Interviewer: The target is a peptidase C39-like domain-containing protein from Sebaldella.

Target sequence: MLKIFRNADISKRYTEISLKGNEKYGDIIKLEGFENIVSDGYYGGAQEWYRQNREARAWDEKRAEKASDSGCGFVSVANCFAYYIYKNNKEAFSNSKEDFLRLMTDIYDFKGRIFLKFGLFESGLRKAARNFSKHTGYSVKFQKALFFENKAEFLKESLRNKRPAVLLFGWGKGLPFTEHWVTVTEITEIKDIENNRISDHIISVSSWGKKYYFRLSETEKWLLNTPVSLIFQKNSK

Starting minibinder: DKVYTLEEIKEFFKKYPEEKEKLLEHFKETDMPEVLVMAVLFDFFGQDETPESFKVYKELYEYIEKEAQ

Co-folded model of the target and the binder:
Amino acid sequence: MLKIFRNADISKRYTEISLKGNEKYGDIIKLEGFENIVSDGYYGGAQEWYRQNREARAWDEKRAEKASDSGCGFVSVANCFAYYIYKNNKEAFSNSKEDFLRLMTDIYDFKGRIFLKFGLFESGLRKAARNFSKHTGYSVKFQKALFFENKAEFLKESLRNKRPAVLLFGWGKGLPFTEHWVTVTEITEIKDIENNRISDHIISVSSWGKKYYFRLSETEKWLLNTPVSLIFQKNSK
Amino acid sequence: DKVYTLEEIKEFFKKYPEEKEKLLEHFKETDMPEVLVMAVLFDFFGQDETPESFKVYKELYEYIEKEAQ
């Protein structure tokens, strides 16, 4: 078992941002309306909601626990798809938690064969998104920031185009969590006060139905730490 | 979906030796089996698993395994 996170495990550490004395905020790029994709104050979906499928869908306990433990990547895909529908077919969109859980469940059920023993890798996340899209009349393409590319510029471009990105907090020794997928929804420049140059960025993410903040530079502590944008398109006909 | 050649990947590692070192250290620390190392390498380069890409990444795995010894 690679890692299991609960909402309370990181809430104290990443729920707010402090600037250093030599820093100021610069520009912010964010997904307008992302807070509206799930009702009741949630910020995207939460993987623990899979457990409700025991009652709602008669899932056995083993399936519900496995989906809850391993489901962060599928929730990230759900966040991206829900936001796409919210922006492109708003009249058909429902923000109810029940409909969001149905979306999460469809992604999980249509994913196909994916090796999950060591968590969900990016290739598995892409496979799940493709299979879900096919079953529902959509297609999906991916853009990935490779390790030598500028992650901040990649994220800015993705968010300017109204595309949330997914990010894996992969492996690392001594880190507060590992093997966890989040959805990136905002990026904020941090500037050096003296020279007005960008010195870092803060990303805002959806994780466990809540909003968290990370310095982009801090994500370099994880082995796998490059974002992917999911580009959905409704199939013609 | 670009399939990088083994030579392109080796050139990336020459240009970015710190990233190569992070990967080698991680594989050593975790004593990963081949199937997991391959999965990590696919993710690192954003590569889908196809018959074509599998050939390249099998060779890459063998190259990396030598470097880790």

All structures and effects on binding here are predictions from modelled interfaces, not measurements.

What happens with E29Q+D48L in the binder?

Designer: Predicted affinity is lower. Glu29 in helix 2 has no steady target contact, but loop residue Asp48 forms salt bridges with the target's Arg126 and Arg130. Leucine cannot pair with those charges, a plausible cost, though the candidate has no reliable pose to inspect.

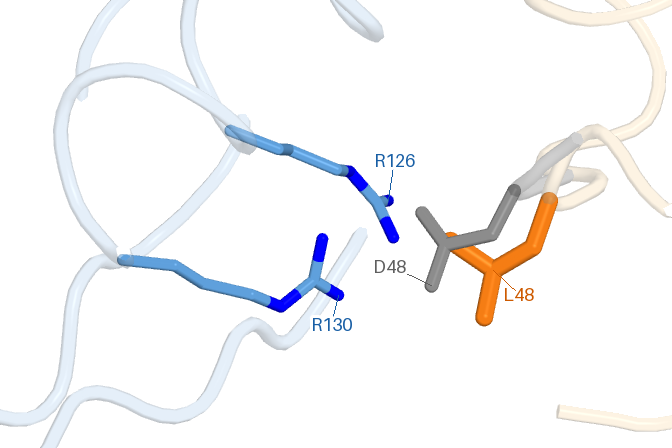
D48L is shown near Arg126 and Arg130, with the old side chain gray, the new one orange and target residues blue. Only one of the repeated predictions is pictured each time, with dashes for its possible hydrogen bonds; only those that persist from model to model count as bonds in the text.

Interviewer: How about F12L+K22M+G46W?

Designer: This is expected to be a weaker binder. Phe12 in helix 1 rests against the target's Phe148, Lys22 in helix 2 has no steady partner, and loop residue Gly46 only grazes the target. Leucine may lose aromatic packing, or tryptophan may crowd the loop, but the uncertain pose leaves this open.

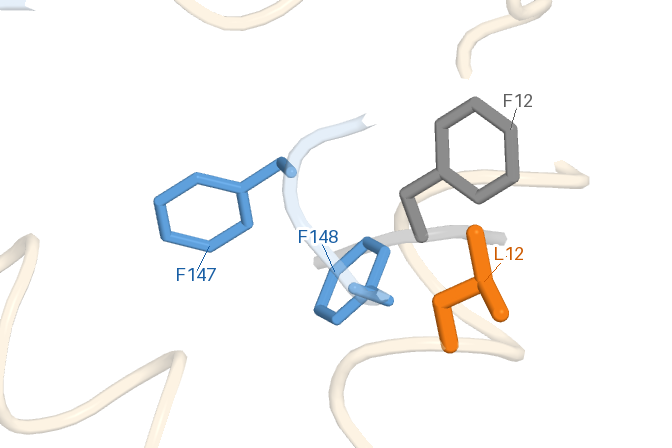
F12L is shown with the target's Phe147 and Phe148.

Interviewer: And D43E+D48A?

Designer: Predicted binding is reduced, and no convincing pose emerges. Asp43 in helix 3 nestles against the target's Phe121, Glu122 and Leu224 and hydrogen-bonds to the Glu122 backbone. Glutamate may be too long for that spot, while alanine gives up Asp48's salt bridges.

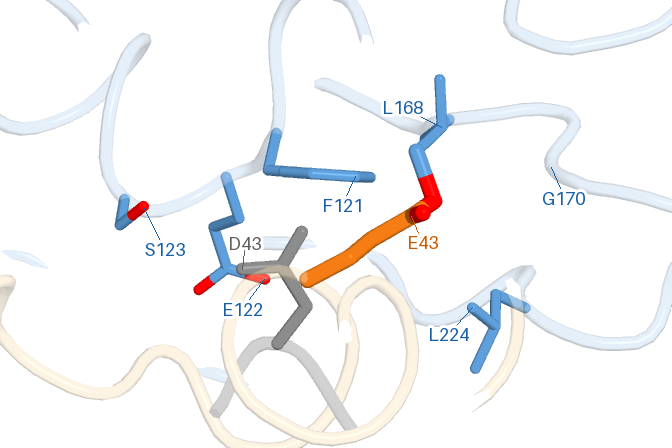
D43E is shown among target residues including Phe121, Glu122 and Leu224.

Interviewer: What does V35Y do?

Designer: It improves predicted binding. Val35 in helix 3 makes no lasting contact, whereas tyrosine reaches the target's Phe118, Phe121, Trp171 and Glu179, and hydrogen-bonds to Glu179. A large ring with a polar tip appears to suit this aromatic patch with its acidic edge. The binder's Met32 and Glu34 also gain contact with Phe118, and Gly46 gains a backbone hydrogen bond to the target's Arg126. This becomes the parent sequence.

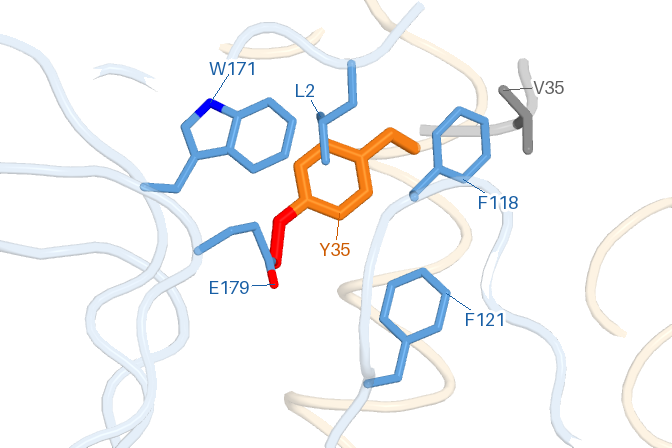
V35Y is shown by the target's Phe118, Phe121, Trp171 and Glu179, with the old binder laid onto the new pose.

Interviewer: Where does Q47H+D48E+F54L land?

Designer: Its predicted affinity is far lower than the parent sequence's. Loop residue Gln47 only brushes the target, Asp48 pairs with the target's Arg126, and Phe54 in helix 4 lies against the target's Phe115. Glutamate keeps the charge but changes its reach, and leucine removes a ring. Either could matter, but the pose is too uncertain to tell.

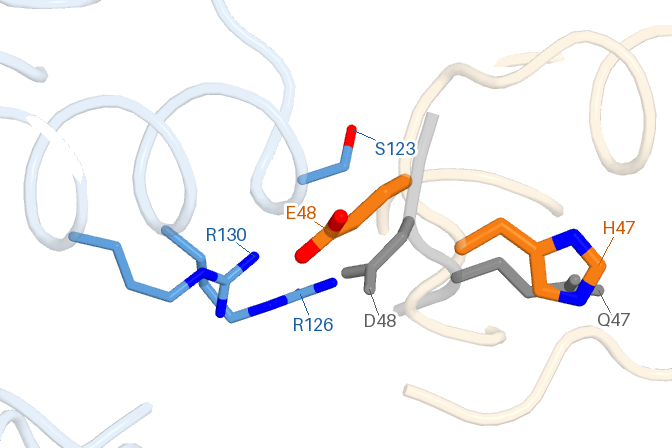
Q47H and D48E are shown by the target's Ser123, Arg126 and Arg130, with the candidate laid onto the earlier pose.

Interviewer: What about E34G?

Designer: The candidate is expected to be a much weaker binder, with no dependable pose. Glu34 forms a salt bridge with the target's Lys117 and leans on its Phe118. Glycine can do neither, and it may also loosen helix 3.

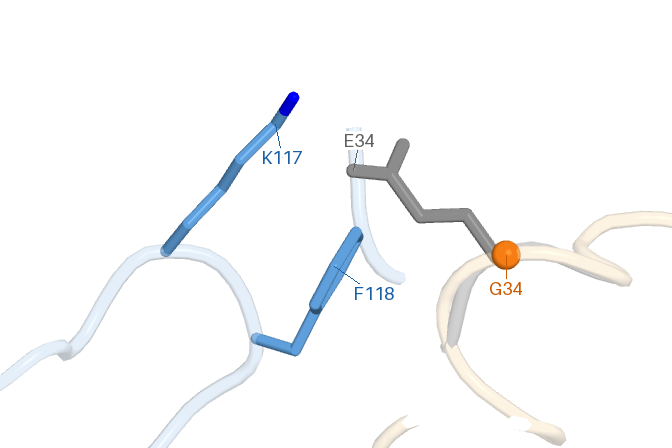
E34G is shown by the target's Lys117 and Phe118, with the candidate laid onto the earlier pose.

Interviewer: How does F44L+G46Q compare?

Designer: Predicted binding is sharply reduced. Phe44 in helix 3 sits against the target's Phe147 and Leu224, and Gly46's backbone bonds to the target's Arg126. Leucine is smaller but still hydrophobic, while glutamine may restrict a loop shape that glycine allows. With no trustworthy pose, I cannot separate their effects.

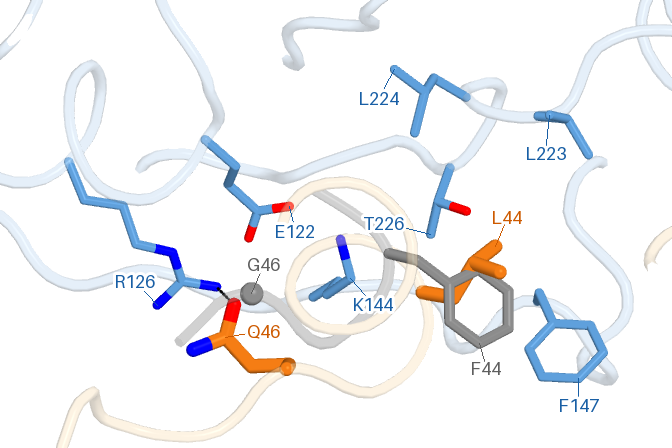
F44L and G46Q are shown with target residues including Arg126, Phe147 and Leu224.

Interviewer: And Y35R+E49H?

Designer: Predicted affinity is lower, and the binder's placement is uncertain. Arginine could in principle pair with the target's Glu179, but it gives up Tyr35's ring in the aromatic patch. Histidine may also disturb the hydrogen bonds from loop residue Glu49 to the target's Ser123 and Phe115 backbone.

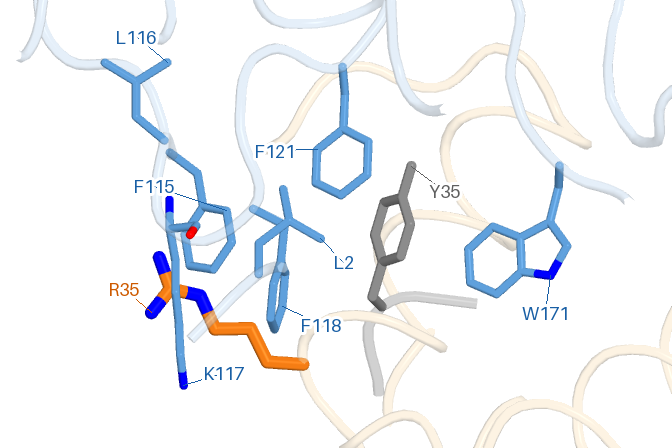
Y35R is shown by the target's Phe118, Phe121 and Trp171, with the candidate laid onto the earlier pose.

Interviewer: What comes of E19Y+M38K?

Designer: A much weaker binder is expected, again without a settled pose. Glu19 in helix 2 touches the target's Phe147, and Met38 in helix 3 fits among the target's Phe115, Phe118 and Phe121. Burying lysine's charge among those rings seems costly, though the tyrosine may contribute too.

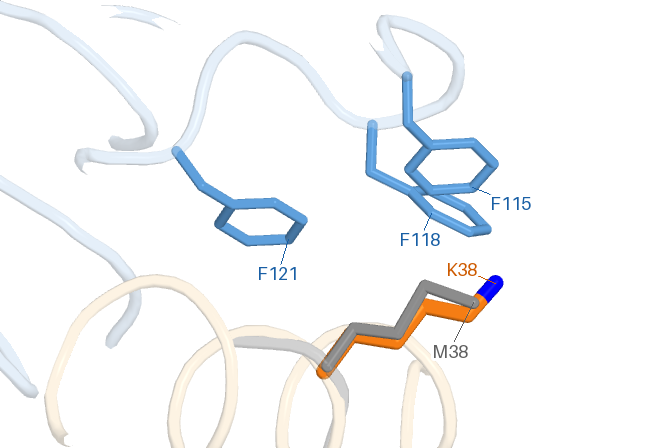
M38K is shown with the target's Phe115, Phe118 and Phe121.

Interviewer: What is the prediction for H26M+M32K+F44L?

Designer: Predicted affinity is higher, making this the parent sequence. In helix 2, Met26 keeps histidine's contacts with the target's Trp171 and Leu223. Loop position 32 trades packing on the target's Phe118 for a salt bridge to its Glu179, and the binder's Asp43 no longer sits near that like charge. Leu44 keeps the target's Phe147 and shifts from Leu224 to Leu223. Better charge matching may help, though no replacement is isolated. Leucine is tolerated here, which casts suspicion on G46Q in the earlier pair.

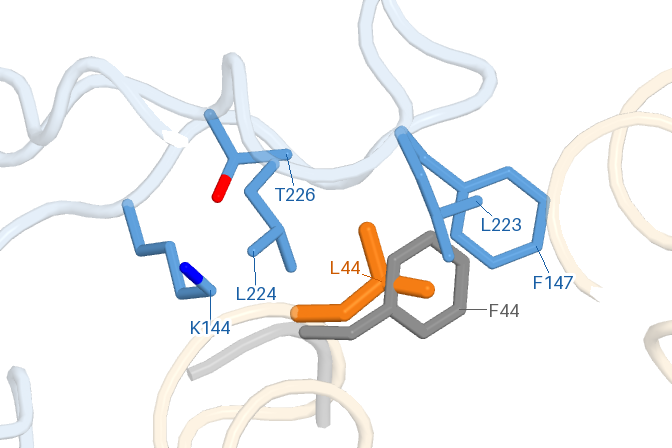
F44L is shown with target residues including Phe147, Leu223 and Leu224.

Interviewer: How does K22R+D43S fare?

Designer: It is expected to be a stronger binder and is carried forward. Lys22 only skims the target, but arginine lies against the target's Lys221 and hydrogen-bonds to the backbone at Glu220 and Lys221. Ser43 loses aspartate's packing on the target's Phe121 and Leu168 while keeping the bonds to its Glu122 and Lys144. Arginine's extra hydrogen-bond donors and a neutral residue in partly hydrophobic surroundings may both help. The gain comes despite the binder's Asp48 losing a salt bridge to the target's Arg130.

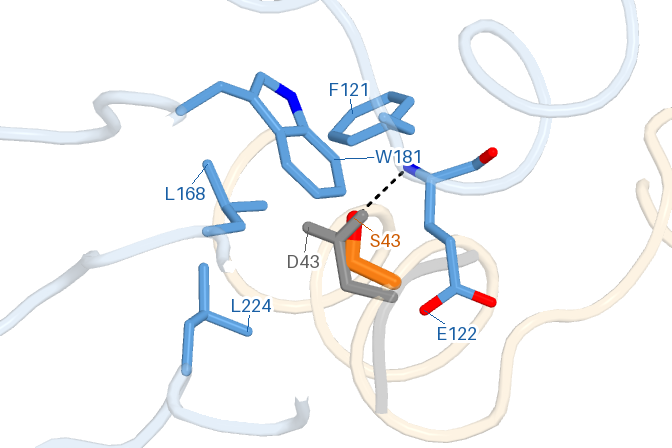
D43S is shown with target residues including Phe121, Glu122 and Leu168.

Interviewer: And Q47M+K58E?

Designer: Predicted binding is improved, so this becomes the parent sequence. Methionine, like glutamine, hardly meets the target's Ser123 and Arg126, and position 58 in helix 4 has no steady contact before or after. Elsewhere, the binder's Met26 gains packing on the target's Leu224. The contacts at the replaced positions don't explain the gain.

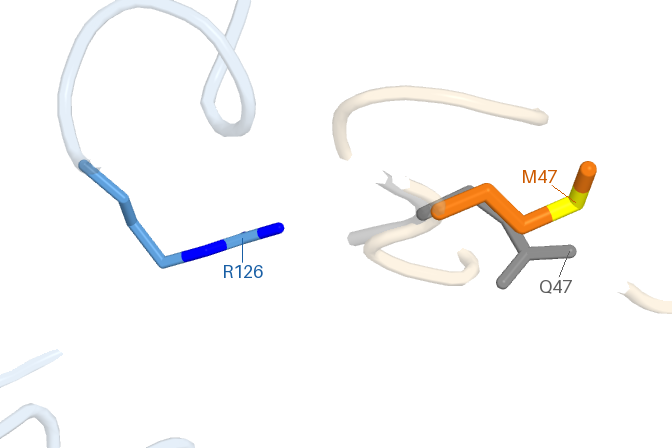
Q47M is shown with the target's Arg126.

Interviewer: What does E25F+M38V give?

Designer: Far lower predicted affinity. Glu25 in helix 2 rests on the target's Trp222, which phenylalanine scarcely touches. Val38 keeps the target's Phe118 and Phe121 but no longer reaches Phe115. Both replacements lose packing. Together with the lysine candidate, this suggests position 38 needs both length and hydrophobicity.

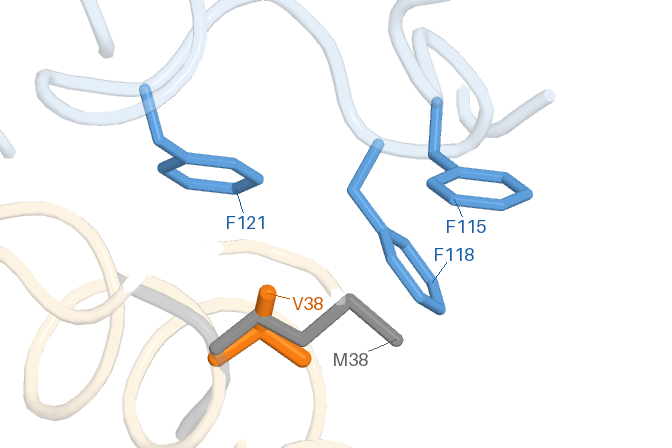
M38V is shown with the target's Phe115, Phe118 and Phe121.

Interviewer: How about L44Q+E49L?

Designer: Predicted binding is greatly reduced. In the parent sequence, Leu44 contacts the target's Phe147, Leu224 and Asn225, with a backbone hydrogen bond to Leu224. Glutamine touches Phe147 and Leu223 instead and loses that bond. Leu49 reaches the target's Phe115 but cannot make glutamate's hydrogen bonds, and the binder's Met26 and Phe54 lose packing too. The likely problem is a polar group in a hydrophobic site, the reverse at position 49, or both.

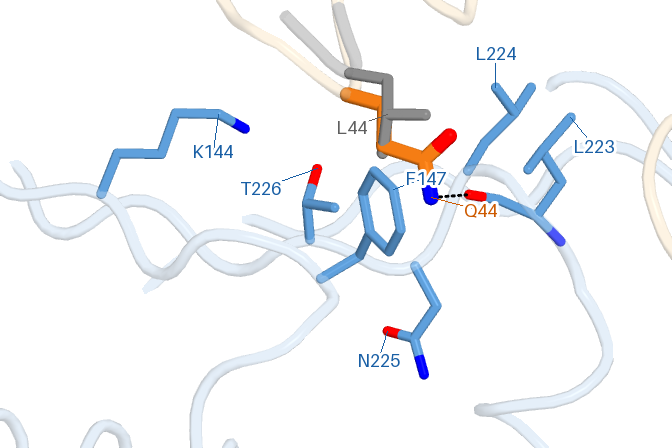
L44Q is shown with target residues including Phe147, Leu223, Leu224 and Asn225.

Interviewer: And L23I+L44W+F54M?

Designer: This candidate is expected to be a weaker binder. Trp44 keeps leucine's contacts and adds the target's Leu223 and Thr226. However, Ile23 in helix 2 loses a faint touch on the target's Leu224, and Met54 leaves the target's Phe115. The binder's Tyr35 also slips off Trp171, and its Glu49 loses the bond to Phe115. Extra contact at one spot apparently fails to offset these losses.

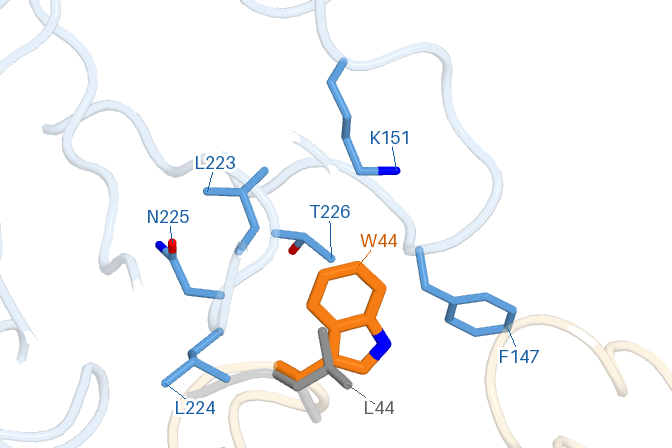
L44W is shown with target residues including Phe147, Leu223, Leu224 and Thr226.

Interviewer: Which design is best overall?

Designer: The one carrying K22R+H26M+M32K+V35Y+D43S+F44L+Q47M+K58E. Its predicted affinity is far higher than the starting design's, and its interface is modelled with confidence.

Final sequence: DKVYTLEEIKEFFKKYPEEKERLLEMFKETDKPEYLVMAVLFSLFGMDETPESFKVYEELYEYIEKEAQ

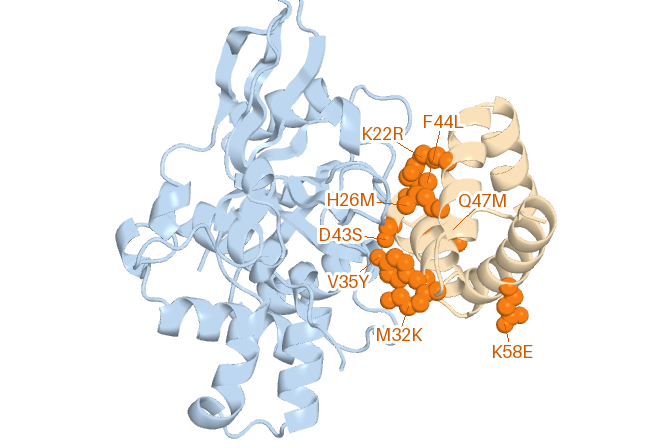
The final complex is shown with the target pale blue, the binder pale orange and side chains that differ from the start as orange spheres.

Interviewer: What does this target want from a binder?

Designer: The predictions favor hydrophobic coverage of its aromatic residues, largely from helix 3. The clearest case is the binder's Tyr35, against the target's Phe118, Phe121 and Trp171. They also favor a long nonpolar side chain at binder position 38, a ring at 54 against Phe115, and leucine at 44 by Phe147 and Leu224. From helix 2, Met26 covers the target's Trp171 and Leu224, and Glu25 rests on Trp222.

Around that core, the favored binder has matched polar groups: Arg22 for the target backbone near Lys221, Lys32 for Glu179, a small Ser43 for the Glu122 backbone, Asp48 for Arg126 and Glu49 for Ser123.

The predictions argue against glycine at binder position 34, and more tentatively against a charged or short residue at 38, a polar one at 44, bulk at 46, or replacing the acids at 48 and 49. Apart from V35Y and E34G, these preferences rest on combined replacements, so each position's share remains an inference.